Substitutions in a nanobody designed against a DUF2384 domain-containing protein

Target, a DUF2384 domain-containing protein from Pseudomonadota: MDLRWTAFAAICHEEFHRCAFPAELVAACGGHEDIAWATYFHLRGDALAWLSREVPALDGDTPESLLGADQADAVRHCLWSMPC

Starting nanobody: QLQLVESGGGLVQAGGSLRLSCTASGRVHVMGWFRQGPGKEREFVALIFWGKDTTYYADSVKGRFTISRDNAKNTLYLQMNSLKSEDTAVYYCAALELGYNFKNAKIYWGKGTRVTVSS

A model of the two together, with the target as the first chain:
Amino acid sequence: MDLRWTAFAAICHEEFHRCAFPAELVAACGGHEDIAWATYFHLRGDALAWLSREVPALDGDTPESLLGADQADAVRHCLWSMPC
Amino acid sequence: QLQLVESGGGLVQAGGSLRLSCTASGRVHVMGWFRQGPGKEREFVALIFWGKDTTYYADSVKGRFTISRDNAKNTLYLQMNSLKSEDTAVYYCAALELGYNFKNAKIYWGKGTRVTVSS
């Protein structure tokens, strides 16, 4: 990922203070803070549930399984592609 | 069209300081620094939003590096203090020119400036 992703993640971070479960979400994202910020930005209260959900854009994989398999960029690309 | 010219790289002892500069030839909306160390992928270092001067840093450089700008000179800076051998890398300046949609922003890269931190 490049400056476009990092600038987007930084914008998502400005909203992250509203998250009621920030430490839990960062942990669920494998410590990837940028992914946690973007996941909350798009999913809000559904963020934790989404990480365990089979996602069509990920070929039916769950985000947490890809994060565990060192494929964090696949999750970033999925979050980048979501409508805002 | 938009050109980015870095300077300020060099050889420095661990614990030392170095200041990188990057001058943009035109209007920018976001600027930042990336680095690529030997045998490593390019990684984010810091960014600044040109209007608000809001800054973000990678965890590995927080408290040691300061990103800043001089609007009159259209120049981005990276003040690097308490340098470690792990900071040895080619440092790249990057800039975004935003269009109508953030996702359609154009990204521009400098050629890089080498920083070597000796022990």

The site comprises the target's N-terminal helix and a patch around W80 near its C-terminus. Initially, nanobody framework residues F34 and F44 meet target L3 and T6, while L47, F49 and Y56, in and around CDR2, meet target A7, I11 and A10. In CDR3, F102 touches target F8 and I11, K103 touches target W80, and I107 touches target L3 and R4. Numbering runs sequentially along each chain and follows no antibody scheme.

All structures and effects on binding are computed, not measured. Each variant is compared with its parent, the best design at that point.

The variant combining V30L in CDR1 with L47K at the base of CDR2 is predicted to underperform the parent by a wide margin. V30 has no stable target contact, L47 rests on target A7, and the variant cannot be placed reliably. Burying a lysine charge could be costly, but the effects of the two substitutions cannot be separated.

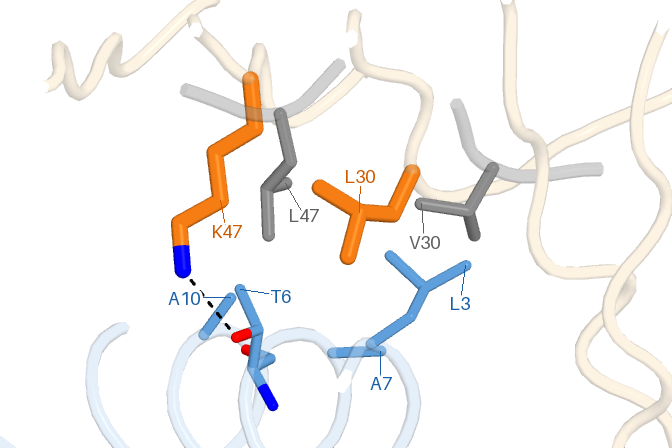
L47K and V30L near target L3, T6, A7 and A10, with old side chains in gray, new ones in orange and target residues in blue. Here and below, any dashes link polar atoms that lie close in one sampled model; the text goes by what most predictions agree on, which may be fewer bonds.

With K103F in CDR3, the nanobody is expected to bind more loosely. The parent's lysine lies against target W80, whereas the variant has no dependable binding geometry. A rigid ring may be unable to follow the path of the flexible lysine chain.

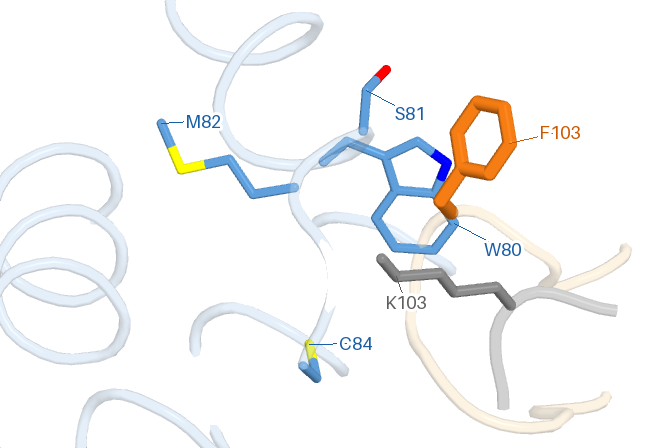
K103F overlaid on the parent's pose, beside target W80, S81, M82 and C84.

Per the model, L47I probably lowers affinity. Leucine contacts target A7, but the placement of the isoleucine variant is uncertain. Because the two residues share size and hydrophobic character, branching close to the backbone is a plausible cause.

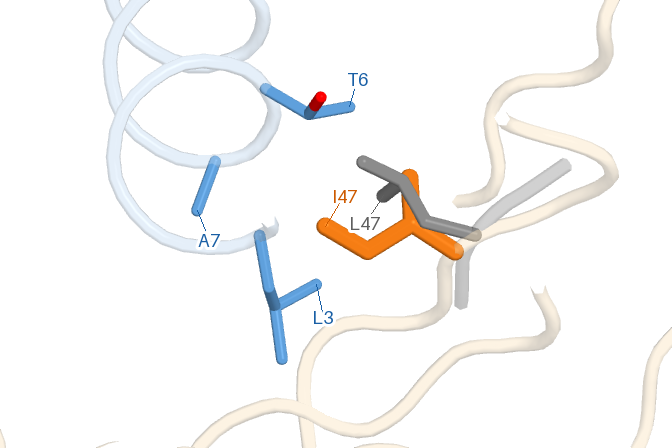
L47I beside target L3, T6 and A7.

The next change is L96W in CDR3, and the predicted hold on the target is far looser. L96 only grazes target A7, and no convincing complex emerges with tryptophan. A light contact evidently need not mean there is room for a larger side chain.

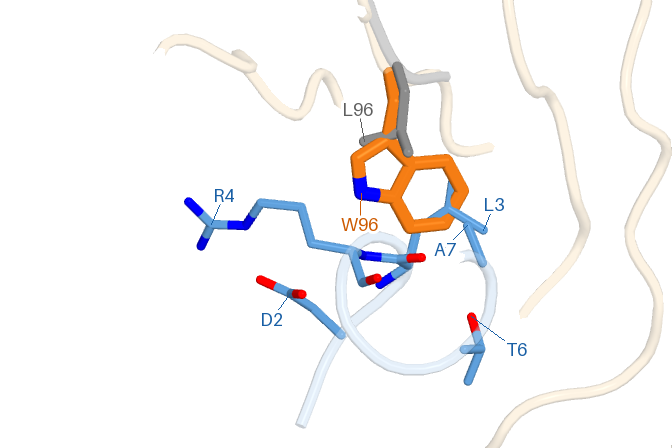
L96W overlaid on the parent's pose, near target L3, R4 and A7.

Computed binding strength for the I107L variant seems higher than for the parent. Leucine keeps the contacts with target L3 and R4 and adds D2, while nanobody V30 now reaches target L3. Moving the branch one carbon outward probably improves the fit against the start of the helix. I107L is carried forward.

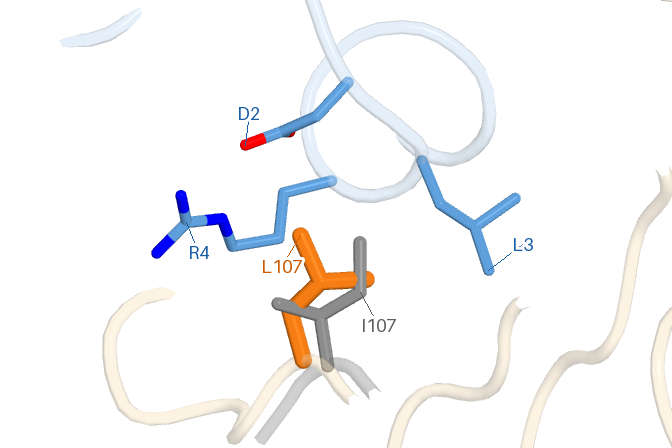
I107L beside target D2, L3 and R4.

The Y56W variant underperforms this new parent in predicted binding. Tyrosine now spans target A10 and H13, whereas tryptophan retains only A10. Elsewhere, nanobody L47 and Y100 gain contacts with target A7 and P83, and N101 hydrogen-bonds to the backbone of target S81. However, nanobody V30, F34 and F49 lose target L3, D2 and A10, respectively, and the losses along the helix appear to outweigh the gains.

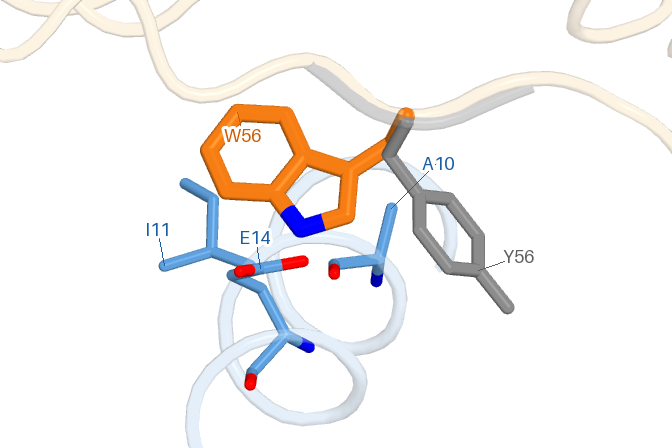
Y56W near target A10, I11 and E14, with the parent overlaid on the variant's pose.

Once L47W is introduced, the nanobody is predicted to bind far more loosely. In the current parent, L47 sits against target L3 and T6, and the variant yields no trustworthy pose. The indole is probably too large for a space that suits the shape of leucine.

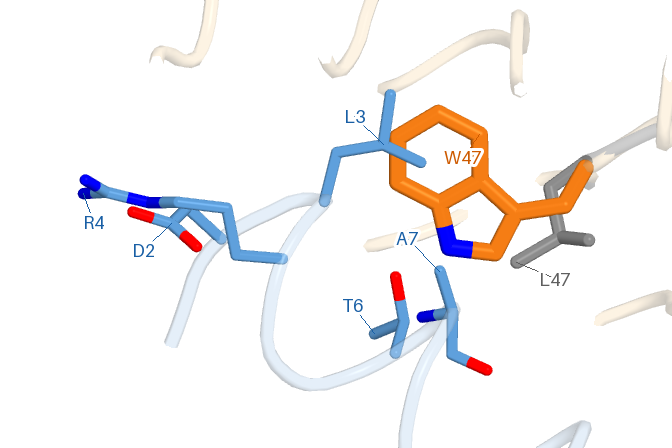
L47W overlaid on the parent's pose, near target L3, T6 and A7.

According to the model, L96F probably reduces affinity sharply. L96 now lies against target L3 and R4, but the variant's position on the target is unresolved. Together with L96W, this suggests that aromatic rings crowd this part of the interface.

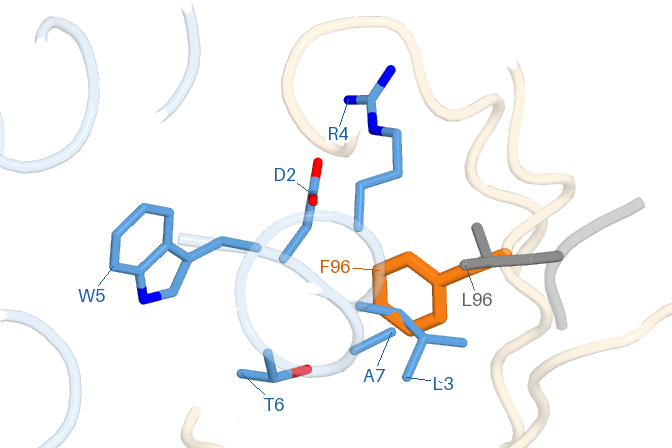
L96F overlaid on the parent's pose, beside target residues D2 through A7.

For F102L in CDR3, the modelled effect is a tighter hold. Phenylalanine contacts target A7, F8, I11 and W80. Leucine keeps all but I11, and nanobody Y56 gains a hydrogen bond to target H13. The smaller side chain may let the nanobody settle more favorably while still covering this hydrophobic patch. F102L joins I107L in the parent.

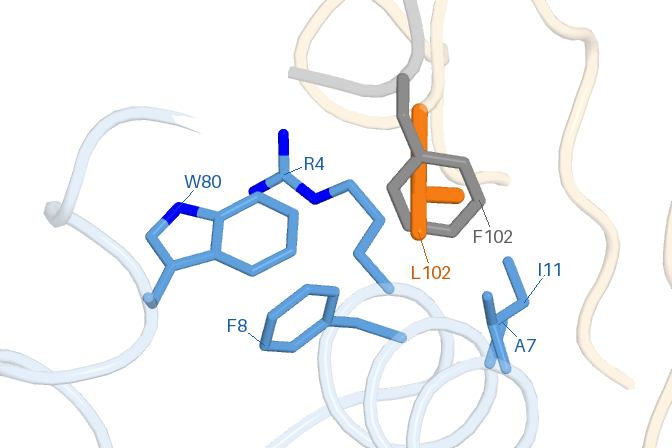
F102L among target R4, A7, F8, I11 and W80.

With G51E in CDR2 and A105S in CDR3, predicted binding strength appears higher than for the parent. Position 51 has no persistent target contact before or after, and position 105 only brushes target R4 in both designs. The contacts do not explain the gain, and neither substitution can be credited alone. Both are carried forward.

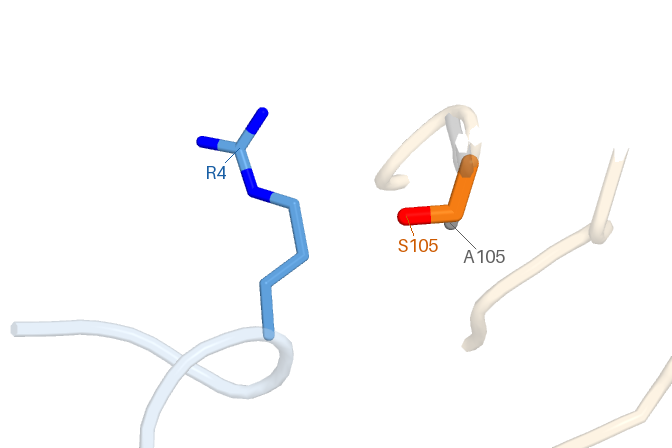
A105S beside target R4.

The L107Y variant falls far short of the parent in computed binding. Tyrosine still touches target D2 and L3 but loses R4. Its long, flat side chain probably cannot nestle against the start of the helix as leucine does.

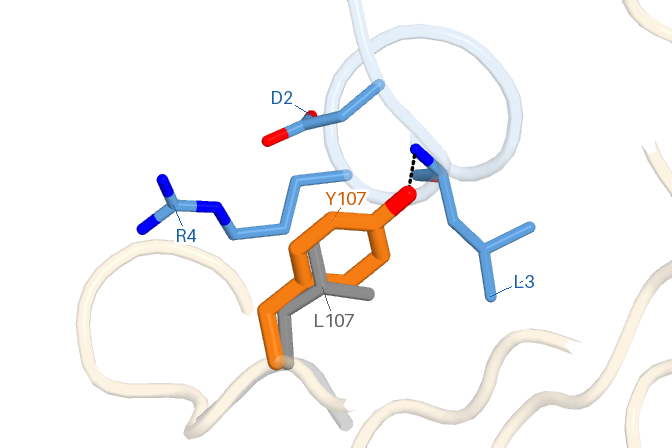
L107Y beside target D2, L3 and R4.

When L96R and S105L are introduced together, the nanobody is expected to bind much more loosely. It adopts a different pose, in which position 96 trades packing against target L3 and R4 for a salt bridge with target E64, and position 105 moves from target R4 to L48. These new interactions apparently fail to replace the original fit, although either substitution could be responsible.

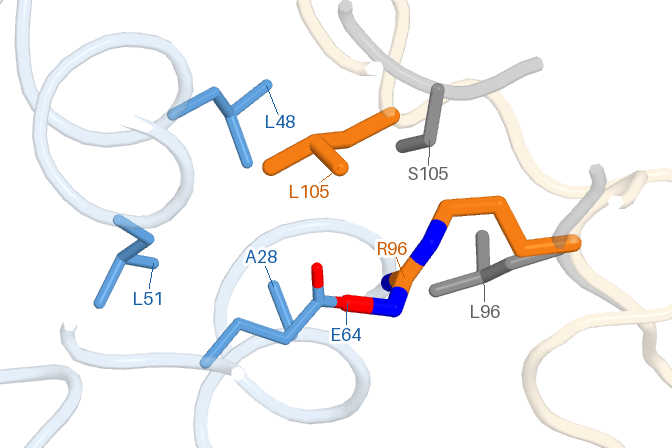
L96R and S105L with target A28, L48, L51 and E64, the parent overlaid on the variant's pose.

The model indicates that H29D in CDR1 with K52E in CDR2 probably lowers affinity greatly. H29 makes no lasting target contact, while K52 forms a salt bridge with target E14. The variant cannot be positioned with confidence. Turning that attraction into repulsion is a likely cause, but K52E is not tested alone.

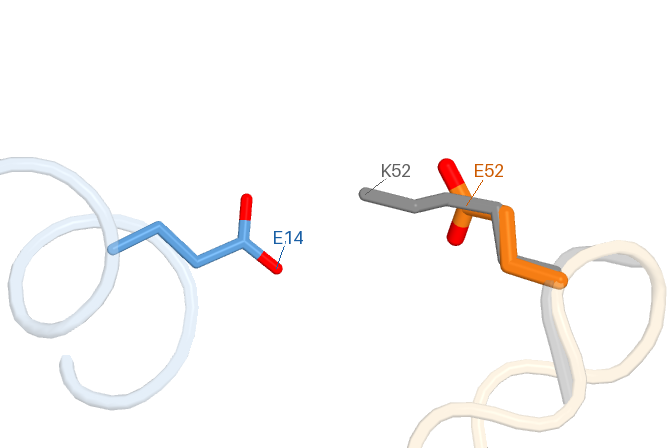
K52E overlaid on the parent's pose, beside target E14.

The change L47T gives a looser predicted hold. Threonine keeps the contact with target T6 but loses L3. It is shorter and more polar than leucine and, like isoleucine, branches near the backbone, so this position seems to need leucine's particular reach and shape.

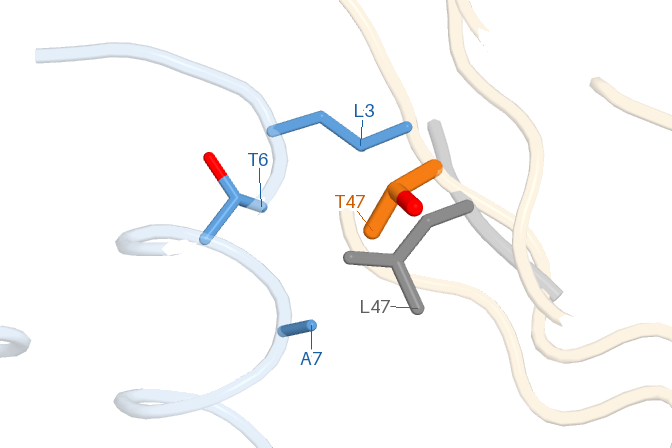
L47T beside target L3, T6 and A7.

Modelled binding strength for the F49M variant seems lower than for the parent. The phenyl ring covers target A7, A10 and I11, whereas methionine touches only I11. Nanobody V30 gains a contact with target A7, apparently without compensating. A broad ring probably suits the shallow surface formed by the alanines better than a narrow, flexible chain.

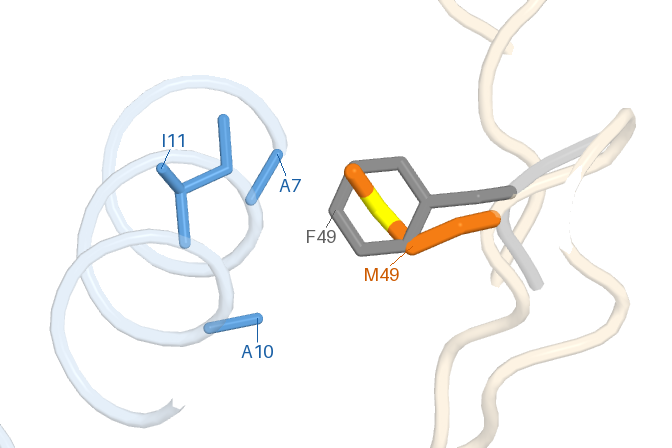
F49M beside target A7, A10 and I11.

The L107V variant is predicted to underperform the parent. Valine retains target R4 but loses D2 and L3. Like the original isoleucine, it branches next to the backbone, and it is also smaller, which probably limits its reach.

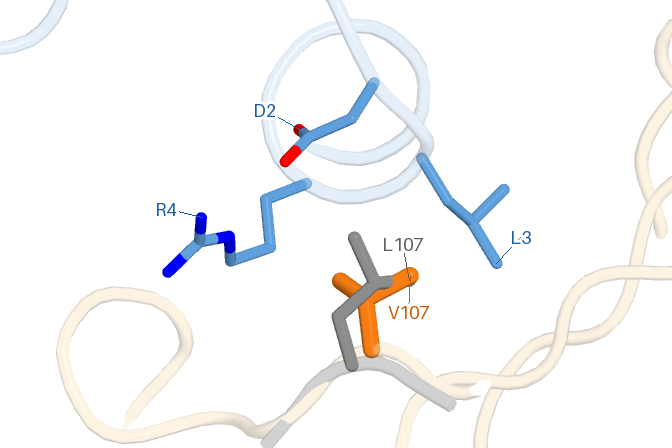
L107V beside target D2, L3 and R4.

With L102W in place, computed binding is far looser. Tryptophan keeps target A7 and W80 and regains I11, but loses F8. Since leucine also outperforms phenylalanine here, the patch appears to prefer a compact aliphatic side chain to aromatic bulk.

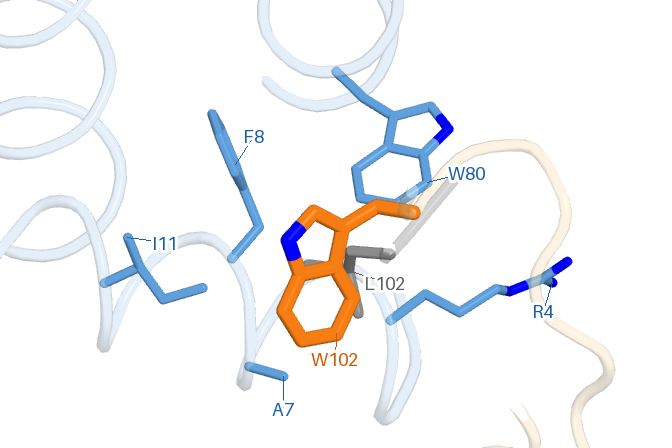
L102W among target R4, A7, F8, I11 and W80.

Per the model, G32F, where CDR1 meets the framework, probably causes a large drop in affinity. Glycine only skims target L3, while phenylalanine meets target A7 and I11 in a shifted pose. Nanobody F34 moves from target D2 and L3 to T6 and A7, F44 gains target A10, and V30 loses target L3. The ring seems to fill space that L3 needs, displacing the nanobody along the helix.

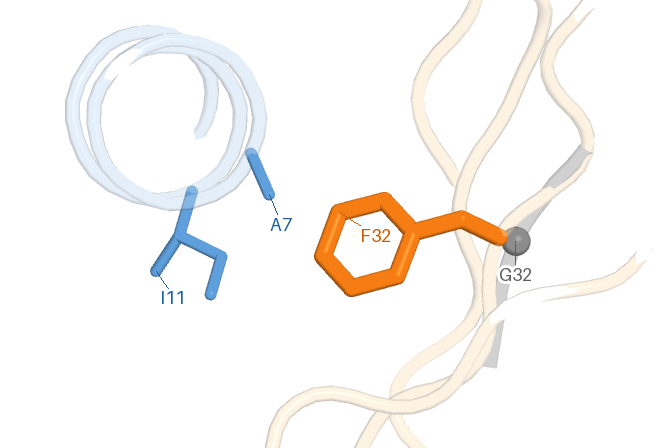
G32F near target A7 and I11, with the parent overlaid on the variant's pose.

The best design carries G51E, F102L, A105S and I107L and is predicted to bind far better than the starting nanobody, with a confidently modelled interface. Its sequence is: QLQLVESGGGLVQAGGSLRLSCTASGRVHVMGWFRQGPGKEREFVALIFWEKDTTYYADSVKGRFTISRDNAKNTLYLQMNSLKSEDTAVYYCAALELGYNLKNSKLYWGKGTRVTVSS

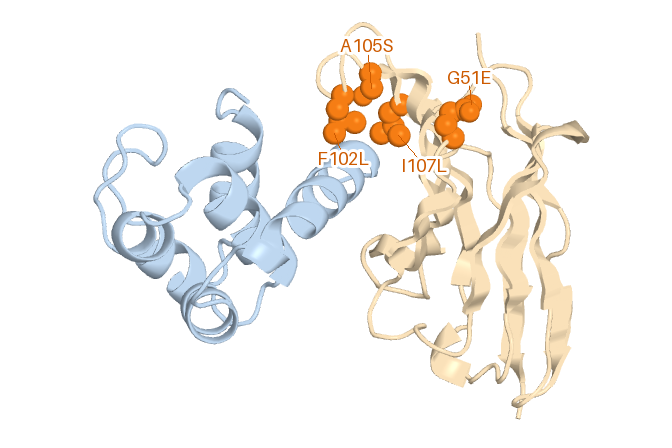
The final complex, with the target in pale blue, the nanobody in pale orange and side chains that differ from the start as orange spheres.

The predictions favor a closely fitted hydrophobic surface along the target's N-terminal helix. Nanobody V30, F34, L47, A94, L96 and L107 surround target L3, with G32 apparently leaving room for it, and F44 and L47 cover target T6. Leucine is the best residue tried at positions 47, 96 and 107, and also at 102, which bridges target A7, F8 and W80. Further along the helix, phenylalanine is preferred at position 49 and tyrosine at 56, where it contacts target H13 and, in the final model, hydrogen-bonds to the backbone of target A10.

The predictions also favor keeping nanobody K103, which lies against target W80 and hydrogen-bonds to the backbones of W80 and M82, and probably K52, opposite target E14. E51 and S105 are supported only as a pair. The changes to avoid are aromatic bulk at positions 32, 47, 96, 102, 103 and 107, branching near the backbone at 47 and 107, methionine at 49, tryptophan at 56 and, less certainly, a positive charge at 47 or 96 or a negative one at 52.